# Binder design against RNA polymerase subunit sigma-24

Target, RNA polymerase subunit sigma-24 (Bacteria candidate phyla): MNSSSTEQYFLKAYDDYSDAIFRYCYYRIGDRELAMDLMQDTFARTWNHVAEKGEIENIRAFLYRVAKNLIIDYIRKKRSISLEQLQESGFDPGEDKTDKMQDIFDGKVVLNVVDQLDEKYRDVVIMRYIDDLGPKEIAEILGIKENAVSVRLNRALEKLRTLLPSDSDLAHMQAHK

Starting minibinder: MKSKEEIKEIMEERLKEHSEVIDAQPAFFDFLGKQLVELDKNPKARKILEKMQRLYERLLEDIEEAR

In silico complex, binder last:
């Protein structure tokens, strides 16, 4: 019928990683309710795998791969639907932030520039600094070598350096109220 | 073994135990770059916001060091 140990294994992963998977989805989708649905679906699909095939060697990396694929699938399905239907989703990446003036604007400048990077550079920066993943974990999720992750991350940081204000300008913007 | 529907019901109930941490994370992006020193009332939400703030500060440091 059901296995208490298998269910307990799965629910521990839910307890350990649900907030991280939500953050992964939310940053990439920008809609709280949709990100919640994607996070729950990530775990539901992971349960199907655990129920059929047993424990997963690196369940954390598996969860991120499932979440990544679900986001890709959502984007592909979104392209087959008219843009008017999508406007009701409540996607609003920056509207309710305008009342928090300089501090919000200054912090958003850096992340807005990150979001404009080519996908491969943007992905590793977000995984490292938003998702709190180390190079080994990123390599496993992306299916590339750990050294390639480190090289790509360094390259991404150099690109960000050229796209952002100088050291004094950046520190000045962050230090202002 | 529990069905997909049964596990979803269990996950929805379990979500209630994590909702404060999960729901705090969108707010971080509203207050990015601001010190979050006055979040005493919800220690789990404070902990995740402080972690996200440290990661953001590390990003800024690493960008500067790439010079």
């Amino acid at each position: 019928m059901n296995s208490s140990s298998t269910e307990q294994y799965f629910l521990k992963a839910y307890d350990d990683y649900s907030d991280a998977i939500f953050r992964y989805c939310y940053y990439r989708i920008g809609d709280r309710e949709l990100a919640m649905d994607l996070m729950q679906d990530t775990f539901a699909r992971t349960w199907n795998h655990v129920a059929e095939k047993g424990e997963i060697e690196n369940i954390r990396a598996f969860l991120y791969r499932v979440a990544k694929n679900l986001i890709i699938d959502y984007i592909r399905k979104k392209r087959s639907i008219s843009l008017e239907q999508l406007q009701e989703s409540g996607f609003d990446p920056g509207e309710d932030k305008t009342d928090k003036m300089q501090d919000i604007f200054d912090g958003k400048v850096v992340l807005n520039v990150v979001d404009q990077l080519d996908e491969k550079y943007r992905d590793v920066v977000i995984m490292r600094y938003i998702d709190d993943l180390g190079p080994k974990e990123i390599a496993e999720i992306l299916g590339i070598k750990e050294n390639a992750v480190s090289v790509r991350l360094n390259r991404a940081l150099e690109k960000l350096r050229t796209l952002l204000p100088s050291d004094s300008d950046l520190a000045h913007m962050q230090a202002h109220k | 073994m529990k069905s997909k529907e049964e596990i979803k019901e269990i996950m929805e109930e379990r979500l209630k135990e994590h909702s404060e941490v999960i729901d705090a994370q969108p707010a971080f992006f509203d207050f990015l770059g601001k010190q979050l020193v006055e979040l005493d009332k919800n220690p789990k939400a404070r902990k995740i916001l402080e972690k996200m703030q440290r990661l953001y500060e590390r990003l800024l440091e690493d960008i500067e060091e790439a010079r």

Every structure and outcome here was computed, and none was measured in an assay.

## Helix 1 and the end of helix 3

Round 1 made the binder substitutions E12L+D30L+E64M, and predicted binding was greatly weakened relative to the starting design. In helix 1, E12 had only grazed target Q40 and D30 had no steady partner, while E64 in helix 3 lay near the like-charged target D167. The variant could not be placed reliably, which these sparse contacts did not explain.

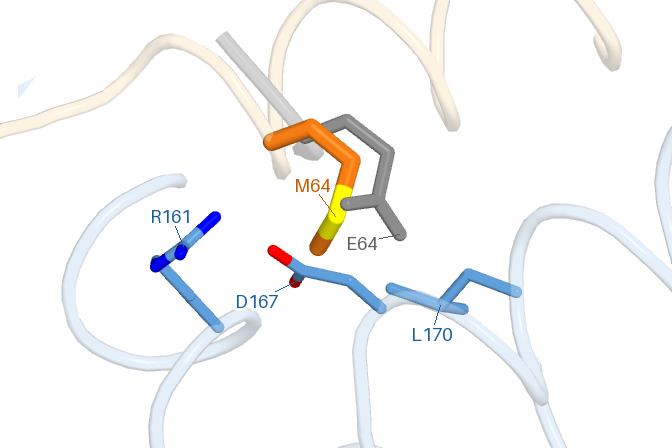
E64M near target R161, D167 and L170, with the old side chain gray, the new one orange and target residues blue. Dashes in these pictures mark polar contacts in a single prediction; the discussion ignores those that don't recur across predictions.

In round 2, S19Q+F31G+A66G was predicted to outperform the running best. Q19 brushed target R32 and M36, where the shorter serine had made no steady contact. Loop position 31 had no partner before or after, and G66 traded packing on target L157 and E158 for a light touch on R161. Nearby, binder D62 gained a backbone hydrogen bond to target R161. No single substitution could be credited, and all three were carried forward.

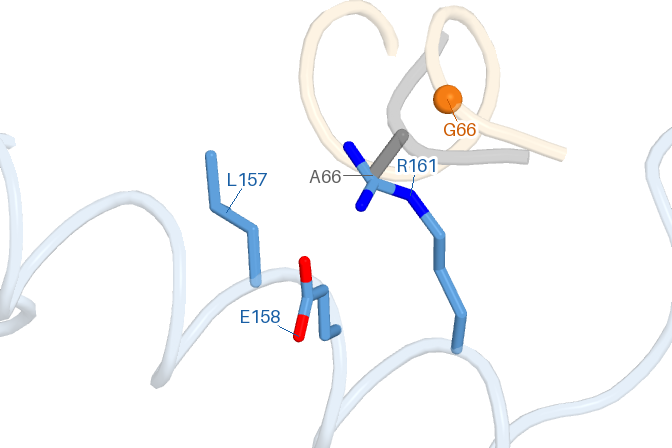
A66G beside target L157, E158 and R161.

In round 3, F29D+I48V+K51M sharply decreased predicted affinity. F29 had packed on target R23, Y26, Y27, L111 and I130, and a small, charged aspartate probably suited that largely nonpolar patch poorly. In helix 3, I48 had grazed target D19 and R23, and K51 had formed a salt bridge with target D132 that methionine cannot make. No dependable pose emerged.

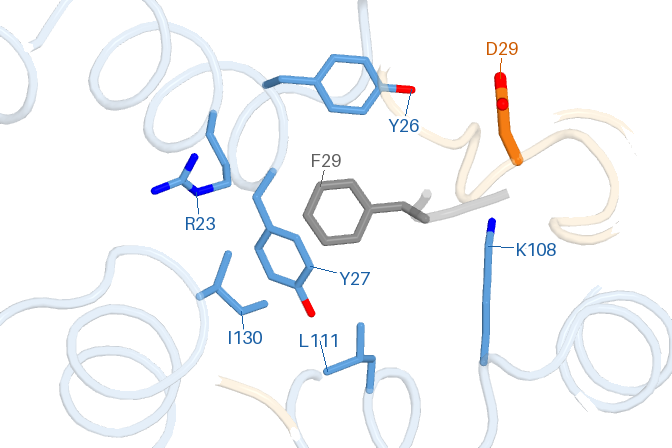
F29D, overlaid on the earlier pose, with target Y26, Y27, L111 and I130.

Round 4 changed the binder by K2L+P26L+E57I, and a large predicted impairment followed. K2, in the opening loop, had contacted target E7 and W47, P26 had packed on target F22 and Y26, and E57 had no steady partner. Leucine may have been too bulky at position 26, but the complex was too uncertain to tell.

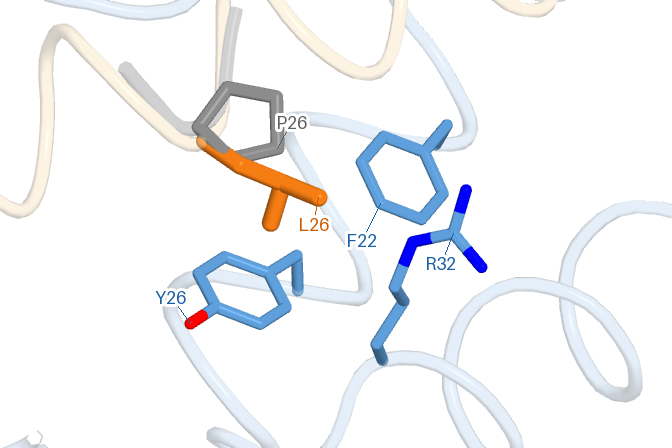
P26L beside target F22, Y26 and R32.

## Polar and nonpolar contacts along both helices

With Q25F+L55I+D62L in round 5, the binder was expected to fall far short of the running best. Q25 had hydrogen-bonded to target R23 and the D19 backbone, D62 had hydrogen-bonded to target Y129, and L55 had packed on target D132. The nonpolar replacements could not supply those side-chain bonds, perhaps explaining why no convincing pose formed.

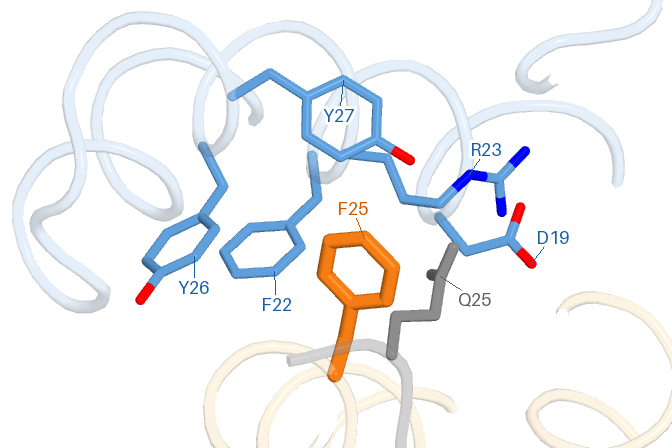
Q25F among target D19, F22, R23 and Y26.

Round 6 tried M11Y+R14V+L59V, which greatly weakened predicted binding and left the pose unresolved. M11 had nestled among target F10, Y14, Q40, F43 and A44, where a flexible chain may fit better than a rigid ring. Valine could not keep R14's salt bridge to target D15, and it shortened the side chain with which L59 had reached target Y129.

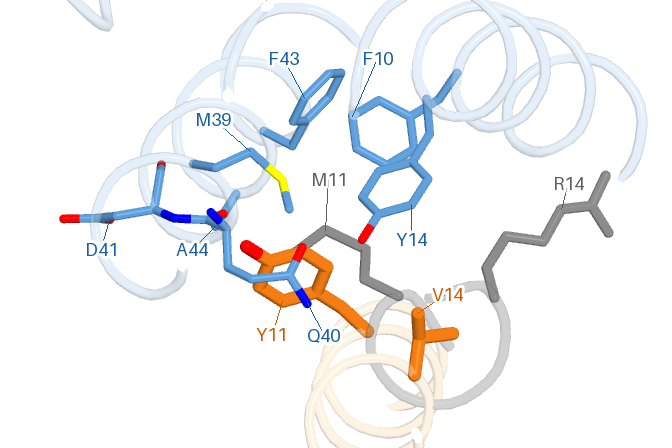
M11Y+R14V, overlaid on the earlier pose, with target F10, Y14, Q40 and F43.

In round 7, S3K+Q25N+I63F was predicted to underperform the running best by a wide margin. S3 had only skimmed target W47. Asparagine may have been too short for Q25's hydrogen bonds, and phenylalanine too large for I63's place against target L160 and R161. No trustworthy pose was available to check either idea.

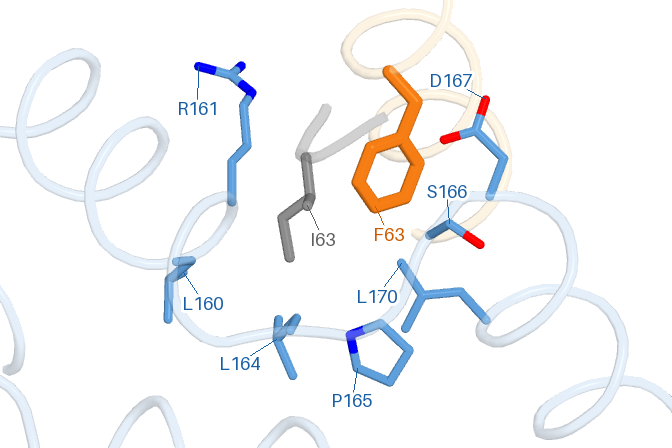
I63F, overlaid on the earlier pose, with target L160, R161 and L164.

In round 8, K2R+D62S+I63V strongly decreased predicted affinity. Yet R2 added a salt bridge to target E7, S62 still hydrogen-bonded to target Y129, and V63 still packed on target L160 and R161. Binder E64 lost a hydrogen bond to the target D167 backbone, but the contacts hardly explained so large a drop.

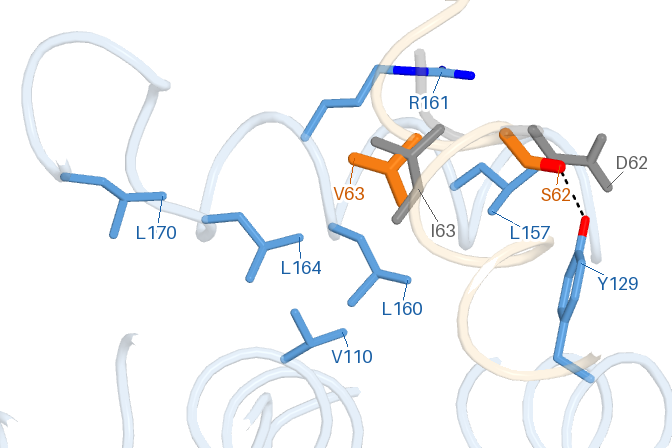
I63V+D62S near target Y129, L157, L160 and R161.

Round 9 changed helix 3 by K51V+L55R+L59Q, and the predicted result was severe impairment, with no reliable placement. Valine ruled out K51's salt bridge to target D132. The two leucines, which had packed on target D132 and Y129, became polar, probably spoiling a nonpolar face of the helix.

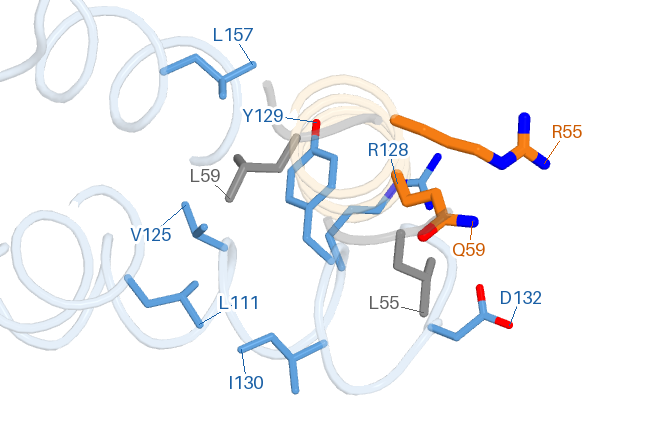
L55R+L59Q, overlaid on the earlier pose, with target Y129, I130 and D132.

With I7Y+E64Q+R67L in round 10, the binder was expected to trail the running best. Y7 kept isoleucine's packing on target F10 and W47 and added A44. However, Q64 lost the hydrogen bond to the target D167 backbone, and L67 exchanged arginine's bonds to the backbone of target R161, L164 and P165 for packing on L153, N154 and L157. The lost polar contacts may have outweighed the new packing.

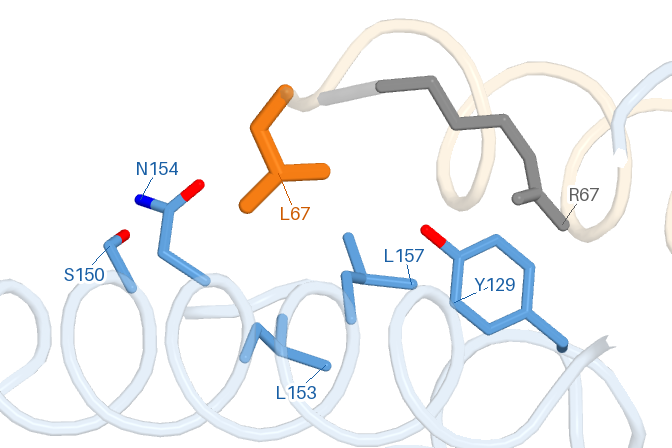
R67L near target L153, N154 and L157, with the old binder overlaid on the new pose.

## Around target Y26 and Y129

Round 11 introduced E12N+F29D+R58E, and predicted binding was much weaker. E12 had only brushed target Q40. R58 had packed on target Y129 near the like-charged R128, so glutamate offered a complementary charge. As in round 3, though, the variant had no credible pose, again suggesting a need for the F29 ring.

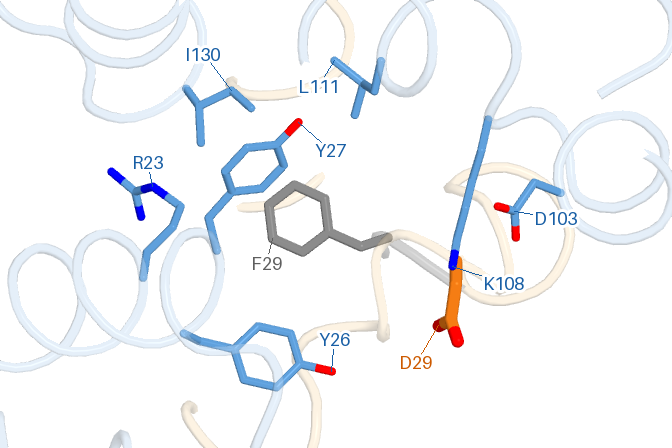
F29D, overlaid on the earlier pose, with target R23, Y26, Y27 and L111.

In round 12, P26V+D30N+L55A was predicted to surpass the running best. V26 kept the packing on target F22 and Y26 and added R32, and replacing proline may also have steadied helix 1. D30, which by then formed a salt bridge with target K108, gave way to an asparagine with a hydrogen bond to target Y26 and a backbone hydrogen bond to K108. A55 packed on target I130 instead of D132, a more natural partner for a nonpolar group. All three were carried forward, their separate contributions unknown.

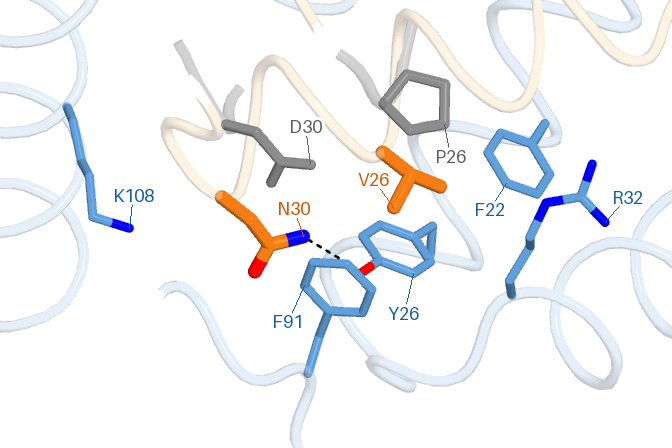
P26V+D30N beside target F22, Y26, R32 and K108.

In round 13, Q19L+Q25P+N30S greatly decreased predicted affinity. L19 lost glutamine's hydrogen bond to target R32. P25 still packed on target F22 and R23 but lost the bond to R23, while S30 kept the bond to target Y26 but not to K108. The lost polar contacts, and perhaps proline's strain on the helix, were plausible causes.

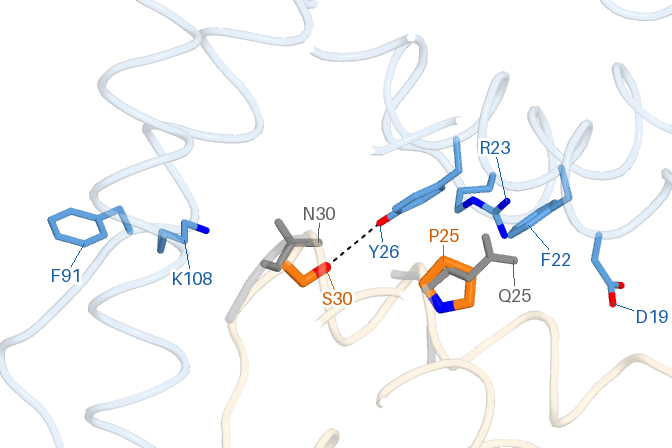
N30S+Q25P near target F22, R23, Y26 and K108.

## Helix 2 and the flanking contacts

Round 14 changed the binder by V21I+L36M+R67K, and a predicted impairment followed. I21 grazed target D19 just as valine had, and K67 lost arginine's faint contact with target R161. In helix 2, M36 packed on the acidic target D106 instead of I104, probably a poorer match for a nonpolar side chain.

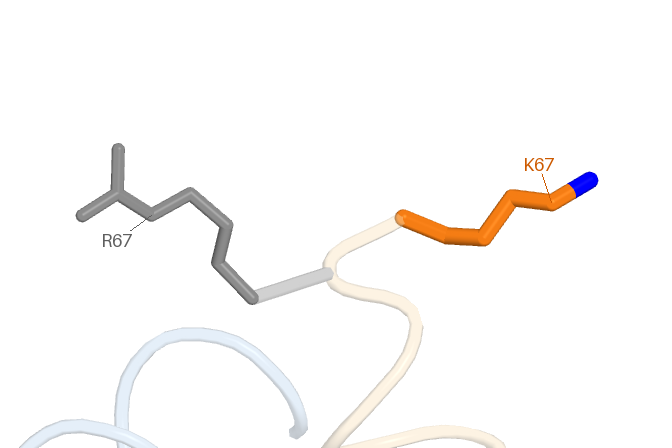
R67K, with the old binder overlaid on the new pose and no target residue close enough to draw.

With I7V+Y56K+I63T in round 15, the binder was expected to lag far behind the running best. I7 had packed on target F10 and W47, Y56 on target V110, and I63 on target L160, R161 and L164. Each replacement was smaller or more polar, probably eroding hydrophobic contact, and the pose became uncertain.

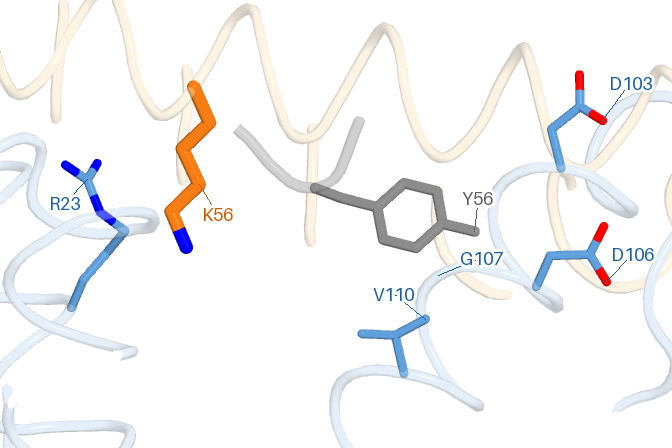
Y56K, overlaid on the earlier pose, with target D106, G107 and V110.

Round 16 tried Q25F+L32K+G66A, which greatly weakened predicted binding. F25 added packing on target Y26 and Y27 but lost the hydrogen bond to R23. In the loop after helix 1, K32 lost leucine's packing on target F91 and P93, while A66 regained contact with target L157. The added packing apparently did not repay the losses.

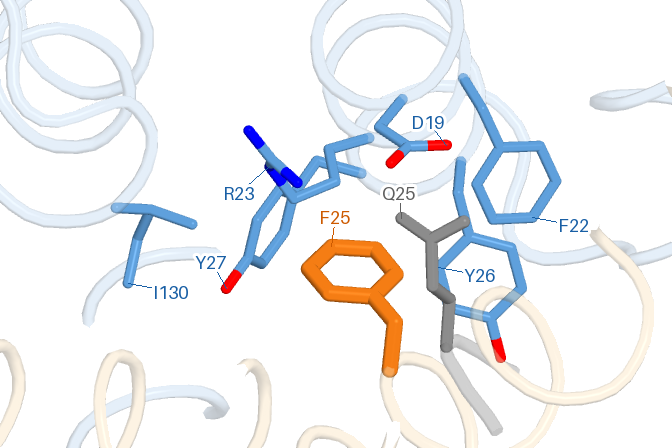
Q25F among target F22, R23, Y26 and Y27.

In round 17, H18R+F29L+R58E was predicted to underperform the running best substantially. R18 turned a hydrogen bond with target D19 into a salt bridge, and E58 formed one with target R128. But L29 touched only target Y26, losing R23, Y27 and L111. This suggested that the ring's broad packing mattered more than the new charge pairs.

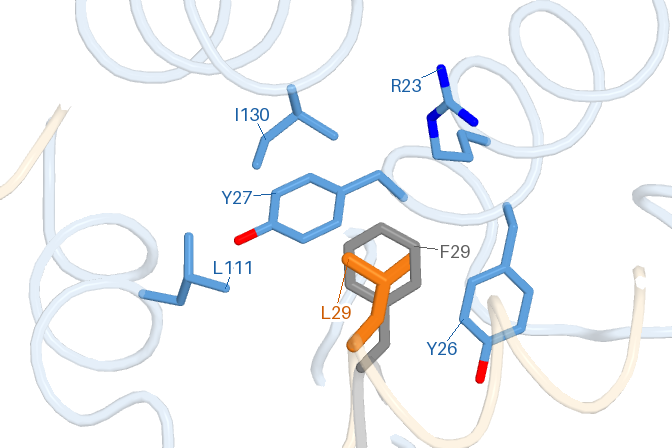
F29L with target R23, Y26, Y27 and L111.

In round 18, K2Y+N30F+V37W sharply decreased predicted affinity. Y2 stayed against target E7 but lost the backbone hydrogen bond to W47. F30 packed on target Y26 and L86 in place of asparagine's hydrogen bonds, and W37 lost valine's light contact with target T98 and M101. The larger rings seemed poor compensation for the lost bonds.

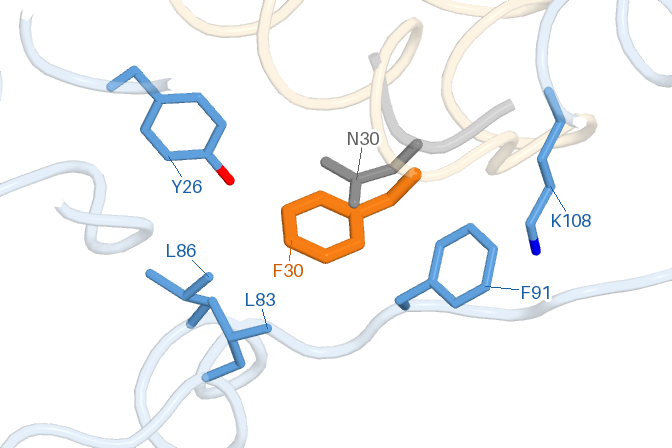
N30F near target Y26, L86 and K108.

## The whole interface

The best design overall came from round 12 and carried S19Q+P26V+D30N+F31G+L55A+A66G. It had a confidently modelled interface and far better predicted binding than the start.

Final binder: MKSKEEIKEIMEERLKEHQEVIDAQVAFFNGLGKQLVELDKNPKARKILEKMQRAYERLLEDIEEGR

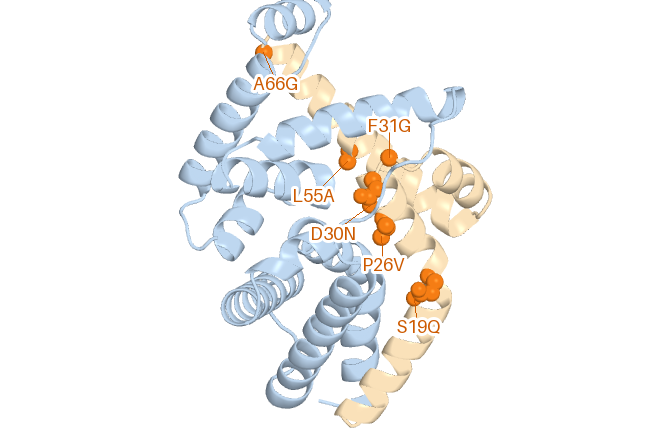
The final complex, with the target pale blue, the binder pale orange and side chains that differ from the start as orange spheres.

Because substitutions always came in groups, preferences at single positions remain inferences. The predictions favor nonpolar packing along the binder: I7 and M11 against target F10, F43 and W47, an aromatic F29 against target Y26, Y27 and L111, and L32 and L36 against target F91, P93 and I104. In helix 3 they favor Y56, L59 and I63 against target V110, Y129 and L160, with compact side chains at position 55 and at position 26 in helix 1.

They also favor polar partners alongside that packing: binder R14 for target D15, Q19 for target R32, Q25 for target R23, N30 for target Y26 and K108, and D62 for target Y129. They argue against replacing the F29 ring, shrinking or charging the nonpolar anchors, and trading hydrogen bonds for hydrophobic bulk.